Mutating an antibody Fv against an MqsR family toxin

The target was a type II toxin-antitoxin system MqsR family toxin from Lactobacillaceae.

Target sequence: MSCASQSTIKRFLIDFKKSLANGNWEIVQRREEYARLSMTPSAAKIILMELTPDDYVSGPENDRDRVGEFLWKFHKDGVLENDLYIKLKLIEDHAKVISFHETIYD

Starting Fv, with heavy (HC) and light (LC) chains each numbered sequentially: VH: QVQLQQSGAELVKPGASVKISCKASGVTFTNNYMNWVKQRPGKGLEWIGQINPKNGKTNYNGKFKGKATLTADKSSSTAYMQLSSLSSEDSAVYFCARLNLDTDVDALDYWGQGTSVTVSS VL: DIQMTQTTSSLSASLGDRVTISCRASQDISYQLNWYQQKPDGTVKLLIYYADDLFSGVPSRFSGSGSGTDYSLTISNLEQEDIATYFCQQDLYYPLTFGGGTKLEIK

Backbone model:
Amino acid sequence: MSCASQSTIKRFLIDFKKSLANGNWEIVQRREEYARLSMTPSAAKIILMELTPDDYVSGPENDRDRVGEFLWKFHKDGVLENDLYIKLKLIEDHAKVISFHETIYD
Amino acid sequence: QVQLQQSGAELVKPGASVKISCKASGVTFTNNYMNWVKQRPGKGLEWIGQINPKNGKTNYNGKFKGKATLTADKSSSTAYMQLSSLSSEDSAVYFCARLNLDTDVDALDYWGQGTSVTVSS
Amino acid sequence: DIQMTQTTSSLSASLGDRVTISCRASQDISYQLNWYQQKPDGTVKLLIYYADDLFSGVPSRFSGSGSGTDYSLTISNLEQEDIATYFCQQDLYYPLTFGGGTKLEIK
């Protein structure tokens, strides 16, 4: 059970945001799930650039399907009346958005 | 200029509680984590925990759970640490120190002057 | 918990000397290593963060280096004001942990 410090989360976000700014990123979530938000990649990028360590939920966590890759999970409240569940990877300097959809409360 | 001003020295009896304060000035208080660090004479530094004044979120060193309680009052830009059930092992200097969430400095960039707590029978 | 070890608890050096203080982590901390200075009056200041980034206002004679588990603080051209105890600290995982400190004295 790893418990990343605020400094560690902050460093991850800095590095992730550098990759966003440099265009070295992609959204790998299924198109239909992403489209439910009626949100463009540019709008998603803006929201991702606004993530803070207080949005952190968990990570780094091993991706059981991709050895050596780590998942980072965030929850962003109040985005255009939505609460968002966000799951990210950073592989070297390449940023991946694995999940970006409304939080399902059940 | 960032300044963290801590409350004055405390002389307390075993079994009592003490609450020490750390008042921030010169920057916005709410976008940081305020950390607390213990230093016994001739000993190293021990991290106690941290609090985000904006939302009250805390992270504690497991060694200090039940001993230390962190709170904050953003209207006065003041963080607090209460130490309960004091014993001689709690005699130390206690520092507050800031982690700024808005900069690329990911360390404790400014420290208070320290508050000496002496537990005497 | 990640243990931070400074094996040298004290050292003496002359004005103008170059000194190096070592710090070892019990596991790879990926540059998440900070250095602090505590003056004899108890005042604590940040010197170096993220292994080798110099904090604002810190003289350039201070530098950090290292990777993985092994890190160092170097002070070149030692000055009287450098009398202090120096602590390393990891911020990769909770709990945050400090080295035991290295007290520097100047002859």
């Amino acid at each position: 059970m790893s418990c990343a410090s605020q400094s560690t989360i902050k460093r991850f976000l800095i590095d992730f945001k550098k990759s966003l700014a440099n265009g070295n990123w992609e959204i790998v979530q299924r198109r239909e799930e992403y489209a439910r938000l009626s949100m463009t990649p540019s709008a998603a990028k803006i929201i991702l650039m606004e993530l803070t360590p207080d949005d952190y939920v968990s990570g780094p966590e091993n991706d059981r399907d991709r050895v050596g890759e780590f998942l980072w999970k965030f929850h962003k409240d109040g985005v255009l009346e939505n609460d968002l569940y966000i799951k990210l990877k950073l592989i070297e300097d390449h940023a991946k958005v694995i999940s970006f959809h409304e939080t399902i409360y059940d | 200029q960032v300044q963290l001003q801590q409350s004055g020295a405390e002389l307390v009896k075993p079994g009592a509680s003490v609450k020490i304060s750390c008042k921030a000035s010169g920057v916005t208080f709410t976008n940081n984590y305020m950390n607390w660090v213990k230093q016994r004479p001739g000993k190293g530094l021990e991290w106690i925990g941290q609090i985000n004044p904006k939302n009250g979120k805390t992270n504690y060193n497991g060694k200090f759970k039940g001993k230390a309680t962190l709170t904050a009052d953003k209207s006065s830009s003041t963080a607090y640490m209460q130490l309960s059930s004091l014993s001689s092992e709690d005699s130390a200097v206690y520092f507050c120190a800031r982690l700024n969430l808005d900069t690329d400095v990911d360390a404790l960039d400014y420290w208070g002057q320290g508050t000496s707590v002496t537990v005497s029978s | 918990d990640i243990q931070m070890t400074q094996t040298t608890s004290s050292l003496s050096a002359s004005l103008g000397d170059r000194v190096t203080i070592s710090c070892r982590a019990s596991q790879d901390i990926s540059y998440q290593l900070n250095w602090y200075q505590q003056k004899p009056d108890g005042t604590v200041k940040l010197l170096i963060y993220y292994a080798d980034d110099l904090f604002s206002g810190v003289p350039s004679r201070f530098s950090g280096s290292g990777s993985g588990t092994d890190y160092s603080l170097t002070i070149s051209n030692l000055e009287q004001e450098d009398i202090a105890t120096y602590f390393c600290q990891q911020d990769l995982y909770y709990p945050l942990t400090f080295g035991g400190g290295t007290k520097l004295e100047i002859k």

Every structure here was predicted, and every binding outcome was computed from those structures rather than measured.

Mutant 1 changed LC Gln32 to Tyr and LC Asp91 to Phe. Due to these mutations, the predicted interaction was undermined. Neither the start nor the mutant settled into a reliable pose, so contacts could not explain the result. The starting design remained the running best.

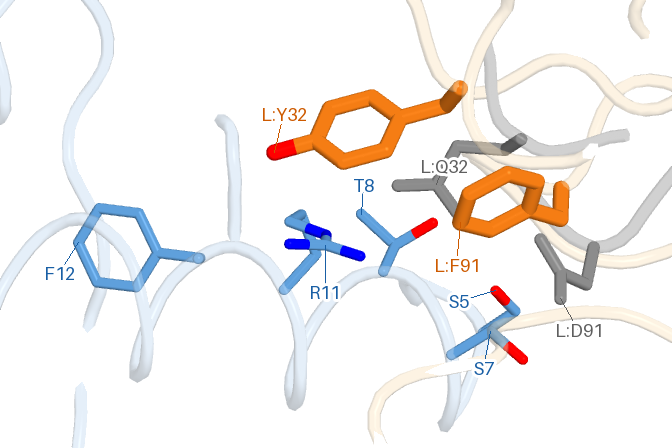
LC Gln32 to Tyr and LC Asp91 to Phe near target Ser5, Ser7, Thr8, Arg11 and Phe12, with old side chains in gray, new ones in orange and target residues in blue. Here and below, any dashes link polar atoms that lie close in one sampled model; only those that persist from model to model count as bonds in the text.

Mutant 2 changed LC Tyr94 to Asp, in CDR-L3. By the model's reckoning, it was a stronger binder than the running best. A credible pose emerged, with Asp94 lying against target Ser5 and making a backbone-to-backbone hydrogen bond with target Cys3. That bond needs no particular side chain, so the smaller residue may simply have let the CDR approach the target's N-terminal loop. Asp94 was carried forward.

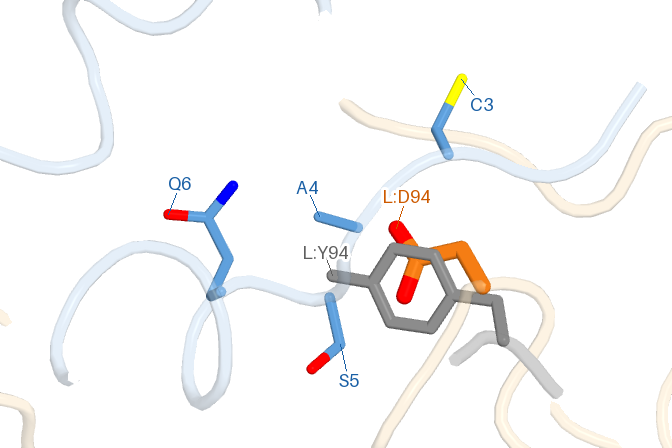
LC Tyr94 to Asp beside target Cys3, Ala4, Ser5 and Gln6.

Mutant 3 changed LC Leu96 to Gln. After this mutation, the predicted affinity was lower. Both side chains only grazed target Ser5, leaving the drop unexplained by contacts. This CDR-L3 position often faces the heavy chain, where a nonpolar residue may fit better. Leu96 stayed.

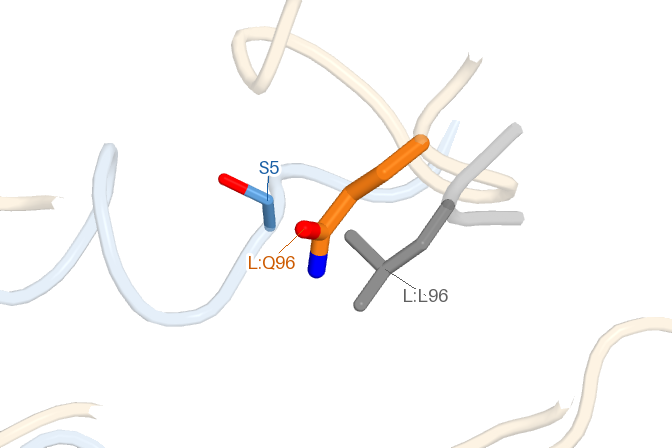
LC Leu96 to Gln beside target Ser5.

Mutant 4 combined HC Tyr33 to Gln with LC Leu92 to Asp. The modelled complex held together far less tightly than that of the running best, and its pose became uncertain. In CDR-H1, Tyr33 had rested on target Gln6 and hydrogen bonded to target Asp54. Leu92 had made backbone hydrogen bonds with target Ser5 and Thr8. Losing the ring or putting a charge beside those bonds could each have been responsible. Neither mutation was kept.

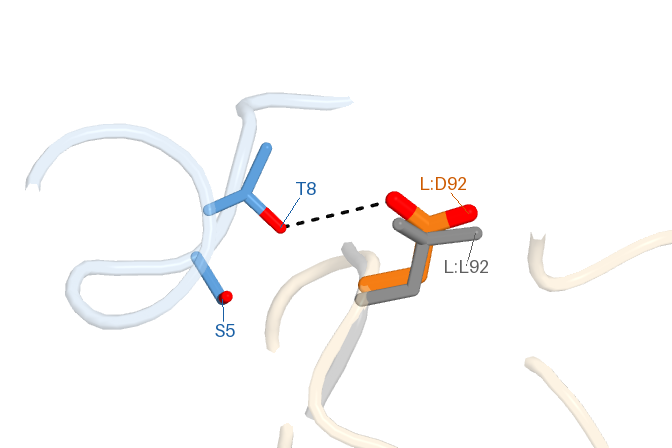
LC Leu92 to Asp beside target Ser5 and Thr8.

Mutant 5 changed HC Asn31 to Asp and returned LC Asp94 to Tyr. With this pair, the predicted affinity fell sharply, and no dependable pose remained. Asn31 had made no lasting contact, whereas Asp94 had met target Cys3 and Ser5. Given mutant 2, the restored tyrosine was the likelier cause. The running best was unchanged.

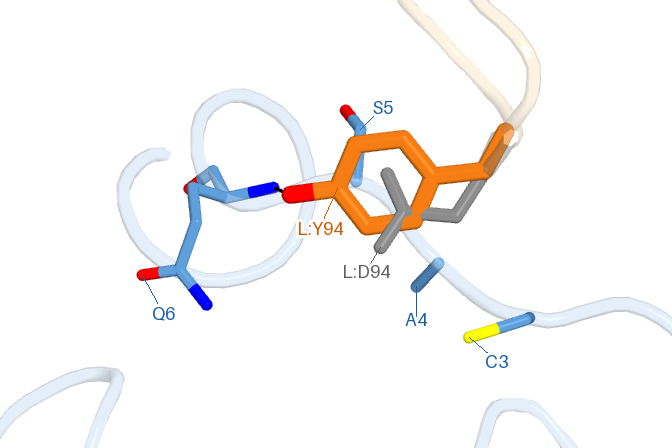
LC Asp94 to Tyr beside target Cys3, Ala4, Ser5 and Gln6.

Mutant 6 changed HC Asn55 to Tyr and LC Asp91 to Asn. Due to these mutations, the computed interaction was weakened, and the pose was again unresolved. Asn55, in CDR-H2, had hydrogen bonded to target Asp54, a role that suits a short amide. Asp91 had lain against target Ser7, with backbone hydrogen bonds to target Ser5 and Thr8. The two effects could not be separated, and both mutations were dropped.

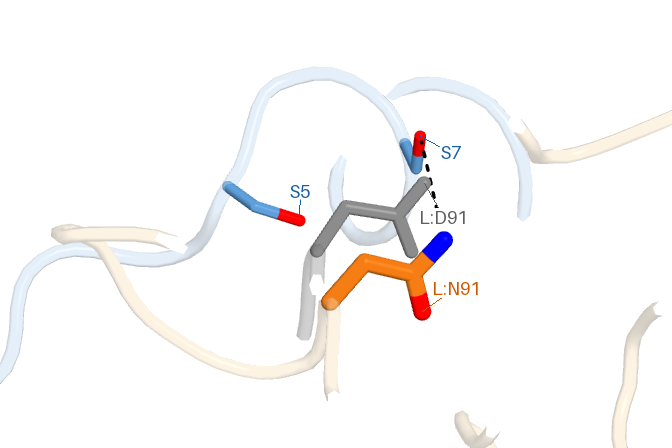
LC Asp91 to Asn beside target Ser5 and Ser7.

Mutant 7 changed HC Asn31 to Tyr. The model rated it a weaker binder than the running best. Neither residue touched the target consistently, so the ring gained no partner and the contacts offered no reason for the decline. Asn31 stayed.

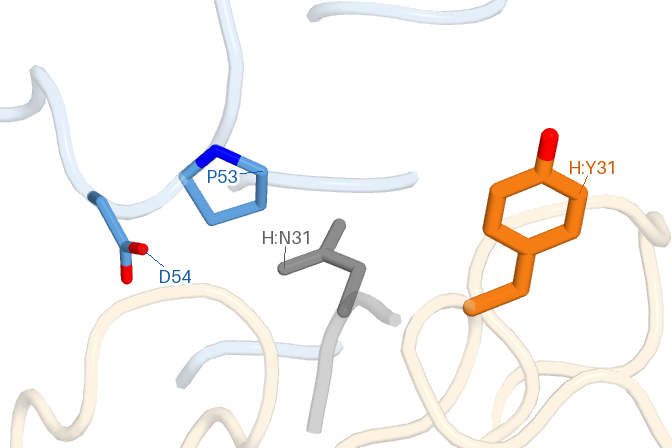
HC Asn31 to Tyr, shown with target Pro53 and Asp54.

Mutant 8 paired HC Asn100 to Gly with LC Asp91 to Asn. After these mutations, the expected affinity was lower. Asn100 had only brushed target Lys10, while Gly100 made a backbone hydrogen bond to it. Asn91 preserved the contacts of Asp91 and added a hydrogen bond to target Ser7. However, HC Asp106 lost its salt bridge with target Lys10, which may have outweighed those gains. Glycine could have loosened CDR-H3, though it was not tested alone. The pair was discarded.

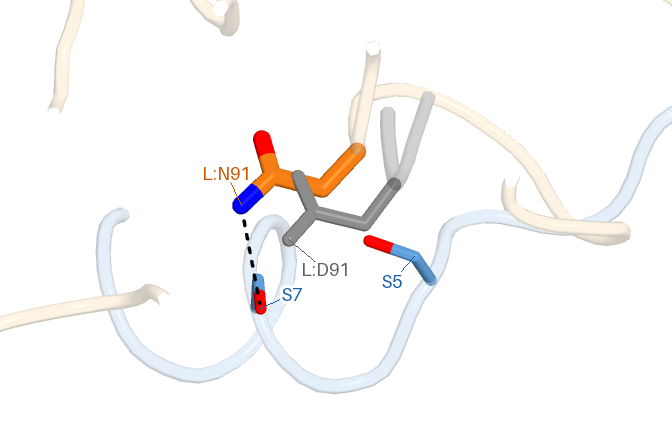
LC Asp91 to Asn with target Ser5 and Ser7 nearby.

Mutant 9 changed HC Gln50 to Tyr, in CDR-H2. Its complex with the target was predicted to be tighter than that of the running best. Gln50 had scarcely reached target Gln6, but Tyr50 packed against it. HC Asn35 also gained a hydrogen bond to that glutamine, and HC Tyr33 gained packing on target Pro53 and a hydrogen bond to the backbone of target Asp54. LC Tyr50 lost its contact with target Arg11. The new ring plausibly helped seat target Gln6 among the heavy-chain residues. HC Tyr50 joined the running best.

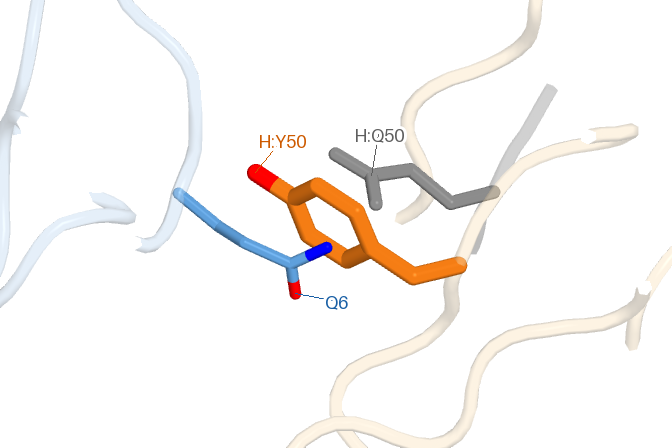
HC Gln50 to Tyr beside target Gln6.

Mutant 10 changed HC Asn31 to Asp and LC Gln32 to Lys. With both in place, the predicted affinity held about steady. HC position 31 still had no regular partner. In CDR-L1, Gln32 had hydrogen bonded to target Thr8, whereas Lys32 lay along that residue and bonded to target Ser7. Around this serine, HC Leu99 gained packing, LC Asp91 traded packing for hydrogen bonds, and HC Asp106 lost a backbone hydrogen bond. LC Asp94 also slipped off target Ser5. The exchanges may have roughly cancelled, and neither mutation was adopted.

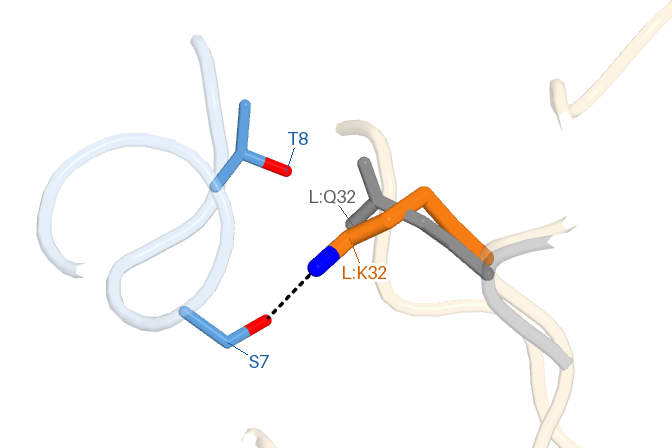
LC Gln32 to Lys beside target Ser7 and Thr8.

Mutant 11 changed HC Thr103 to Gln, in CDR-H3. Due to this mutation, the modelled interaction was undermined. The backbone hydrogen bond to target Lys10 survived, and LC Tyr50 and LC Asp91 picked up contacts with target Arg11 and Ser7, respectively. But HC Leu99 came away from target Lys10, and HC Asp104 lost its backbone hydrogen bond to target Arg11. The short, branched threonine may have held the loop in a better shape, and it stayed.

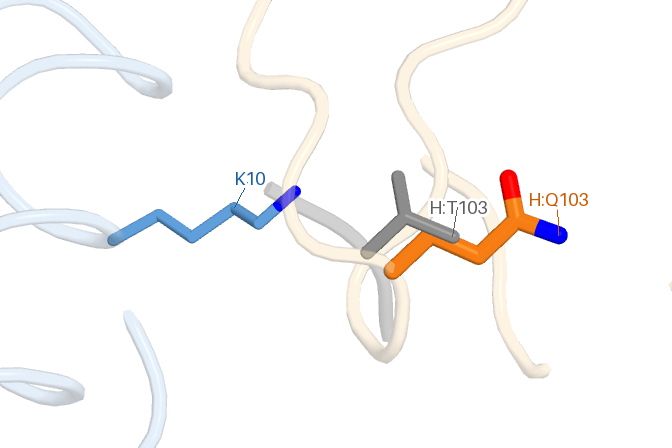
HC Thr103 to Gln beside target Lys10.

Mutant 12 combined LC Gln32 to Lys with LC Asp53 to Thr. By the model's reckoning, it bound more strongly than the running best. Lys32 again replaced the hydrogen bond to target Thr8 with packing and bonded to target Ser7, and the surrounding contacts shifted as in mutant 10. LC position 53, in CDR-L2, had no persistent contact before or after. Contacts therefore did not explain why this pair fared better than the earlier one, and neither mutation could be credited alone. Both were carried forward.

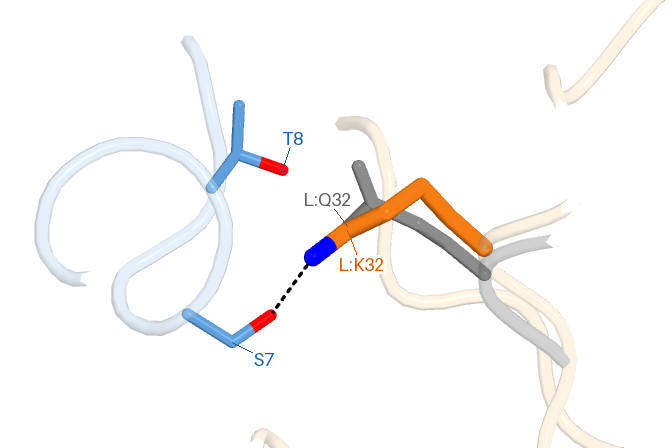
LC Gln32 to Lys with target Ser7 and Thr8 nearby.

Mutant 13 changed HC Thr103 to Gln on this new background. After the mutation, the predicted affinity was much lower. This time position 103 lost its backbone hydrogen bond to target Lys10. Also gone were the HC Asp104 salt bridge with target Arg11, the HC Leu99 packing on target Lys10 and the HC Asn35 hydrogen bond to target Gln6. New contacts from HC Asp106 to target Ser7 and LC Leu92 to target Ser5 apparently could not compensate. Disturbance of CDR-H3 again seemed likely, and Thr103 was retained.

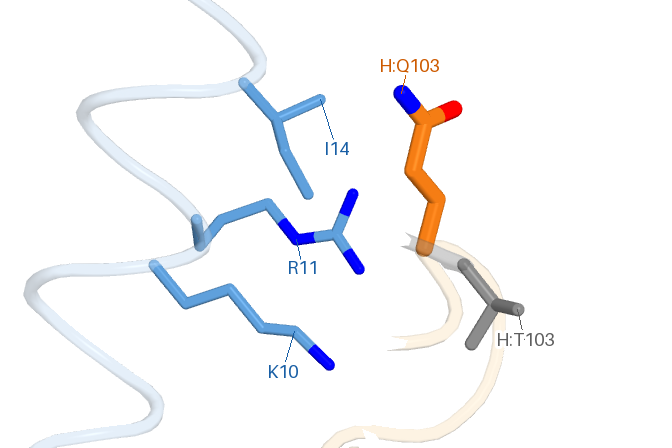
HC Thr103 to Gln near target Lys10, Arg11 and Ile14.

Mutant 14 returned HC Tyr50 to Gln. The resulting complex was computed to be looser than that of the running best. Gln50 still packed on target Gln6, while HC Tyr33 added contacts with target Gln6 and Asp54 and LC Asp94 regained target Ser5. Yet HC Asn35 lost its bond to target Gln6, and HC Leu99 left target Lys10. As in mutant 9, the Asn35 bond accompanied the tyrosine, suggesting that the ring organized its neighbours. Tyr50 stayed.

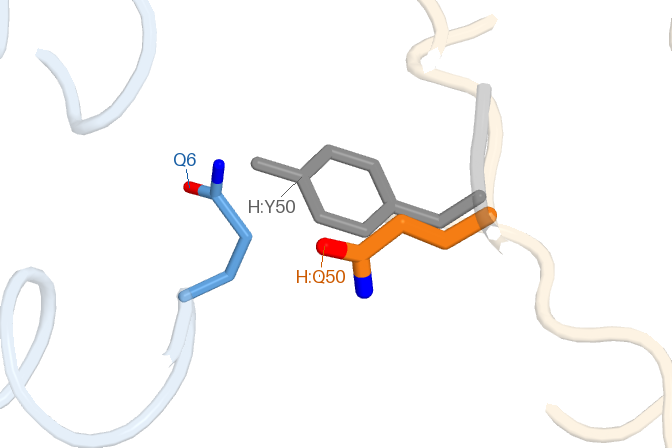
HC Tyr50 to Gln beside target Gln6.

Mutant 15 combined HC Thr103 to Gln with LC Phe55 to Leu. With these mutations, the expected affinity fell. Gln103 kept the backbone hydrogen bond to target Lys10, and neither residue at LC position 55 engaged the target steadily. The contacts showed no cause, although earlier mutants pointed to Gln103. Both mutations were set aside.

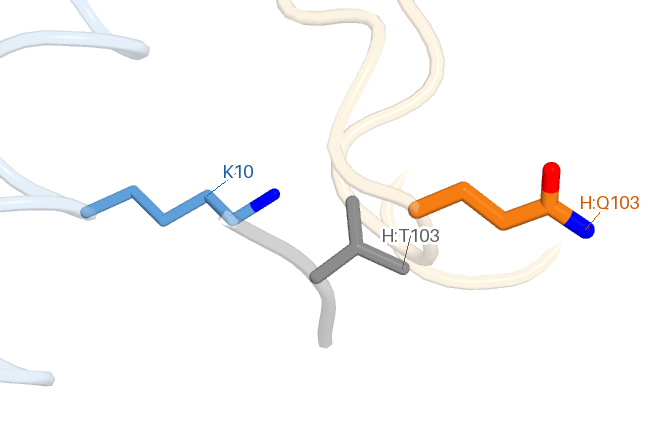
HC Thr103 to Gln with target Lys10 nearby.

Mutant 16 changed LC Phe55 to Leu alone. The predicted interaction was essentially undisturbed. This CDR-L2 position remained out of steady contact, and the loss of HC Asn52 packing on target Asp54 had little apparent cost. That supported Gln103 as the liability in mutant 15. Phe55 was left in place.

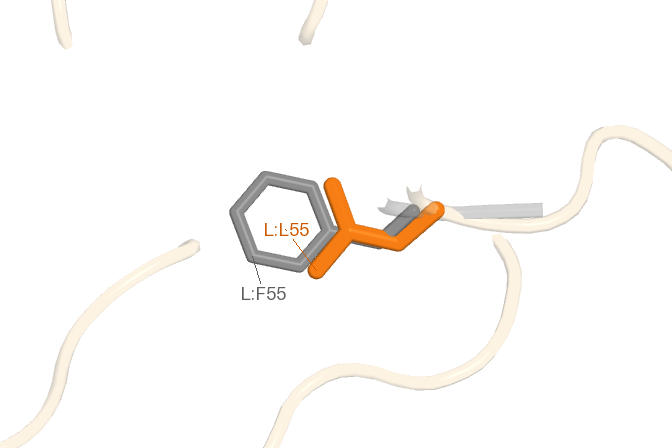
LC Phe55 to Leu, with no target residue close enough to be drawn.

The best design overall was mutant 12, carrying HC Tyr50, LC Lys32, LC Thr53 and LC Asp94. It was predicted to bind far better than the start, with a moderately confident interface.

Final sequence: VH: QVQLQQSGAELVKPGASVKISCKASGVTFTNNYMNWVKQRPGKGLEWIGYINPKNGKTNYNGKFKGKATLTADKSSSTAYMQLSSLSSEDSAVYFCARLNLDTDVDALDYWGQGTSVTVSS VL: DIQMTQTTSSLSASLGDRVTISCRASQDISYKLNWYQQKPDGTVKLLIYYADTLFSGVPSRFSGSGSGTDYSLTISNLEQEDIATYFCQQDLYDPLTFGGGTKLEIK

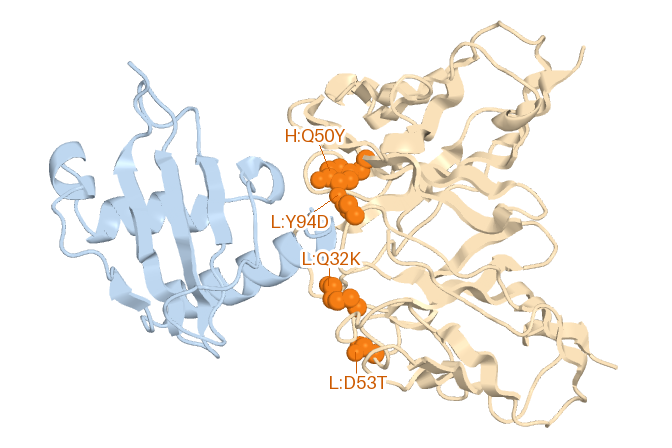
The whole final complex, with the target in pale blue, the binder in pale orange and side chains that differ from the start as orange spheres.

The predictions favored a binder that gripped the target's N-terminal loop and the helix following it. CDR-L3 held the loop largely through backbone hydrogen bonds from LC Asp91, Leu92 and Asp94, with LC Tyr93 resting on target Ser2 and Ala4. Position 94 did better with a small, acidic Asp than with Tyr, and LC position 96 with Leu than with Gln. LC Lys32 met target Ser7 and Thr8, though its gain appeared only alongside LC Thr53.

On the heavy chain, the models favored aromatic rings at positions 33 and 50 around target Gln6, with Asn35 supplying a hydrogen bond. Target Asp54 took hydrogen bonds from HC Tyr33, Asn52, Asn55 and Lys57. The basic target residues Lys10 and Arg11 were matched by acidic HC Asp104 and Asp106, supported by HC Leu99 packing and CDR-H3 backbone bonds, with the compact Thr preferred at 103.

The predictions argued against Gln at HC 50 or 103 and Tyr at HC 31. Replacing HC Tyr33, Asn55 or Asn100, or LC Asp91 or Leu92, also fared poorly, but those mutations were tested only in pairs and warrant a softer warning.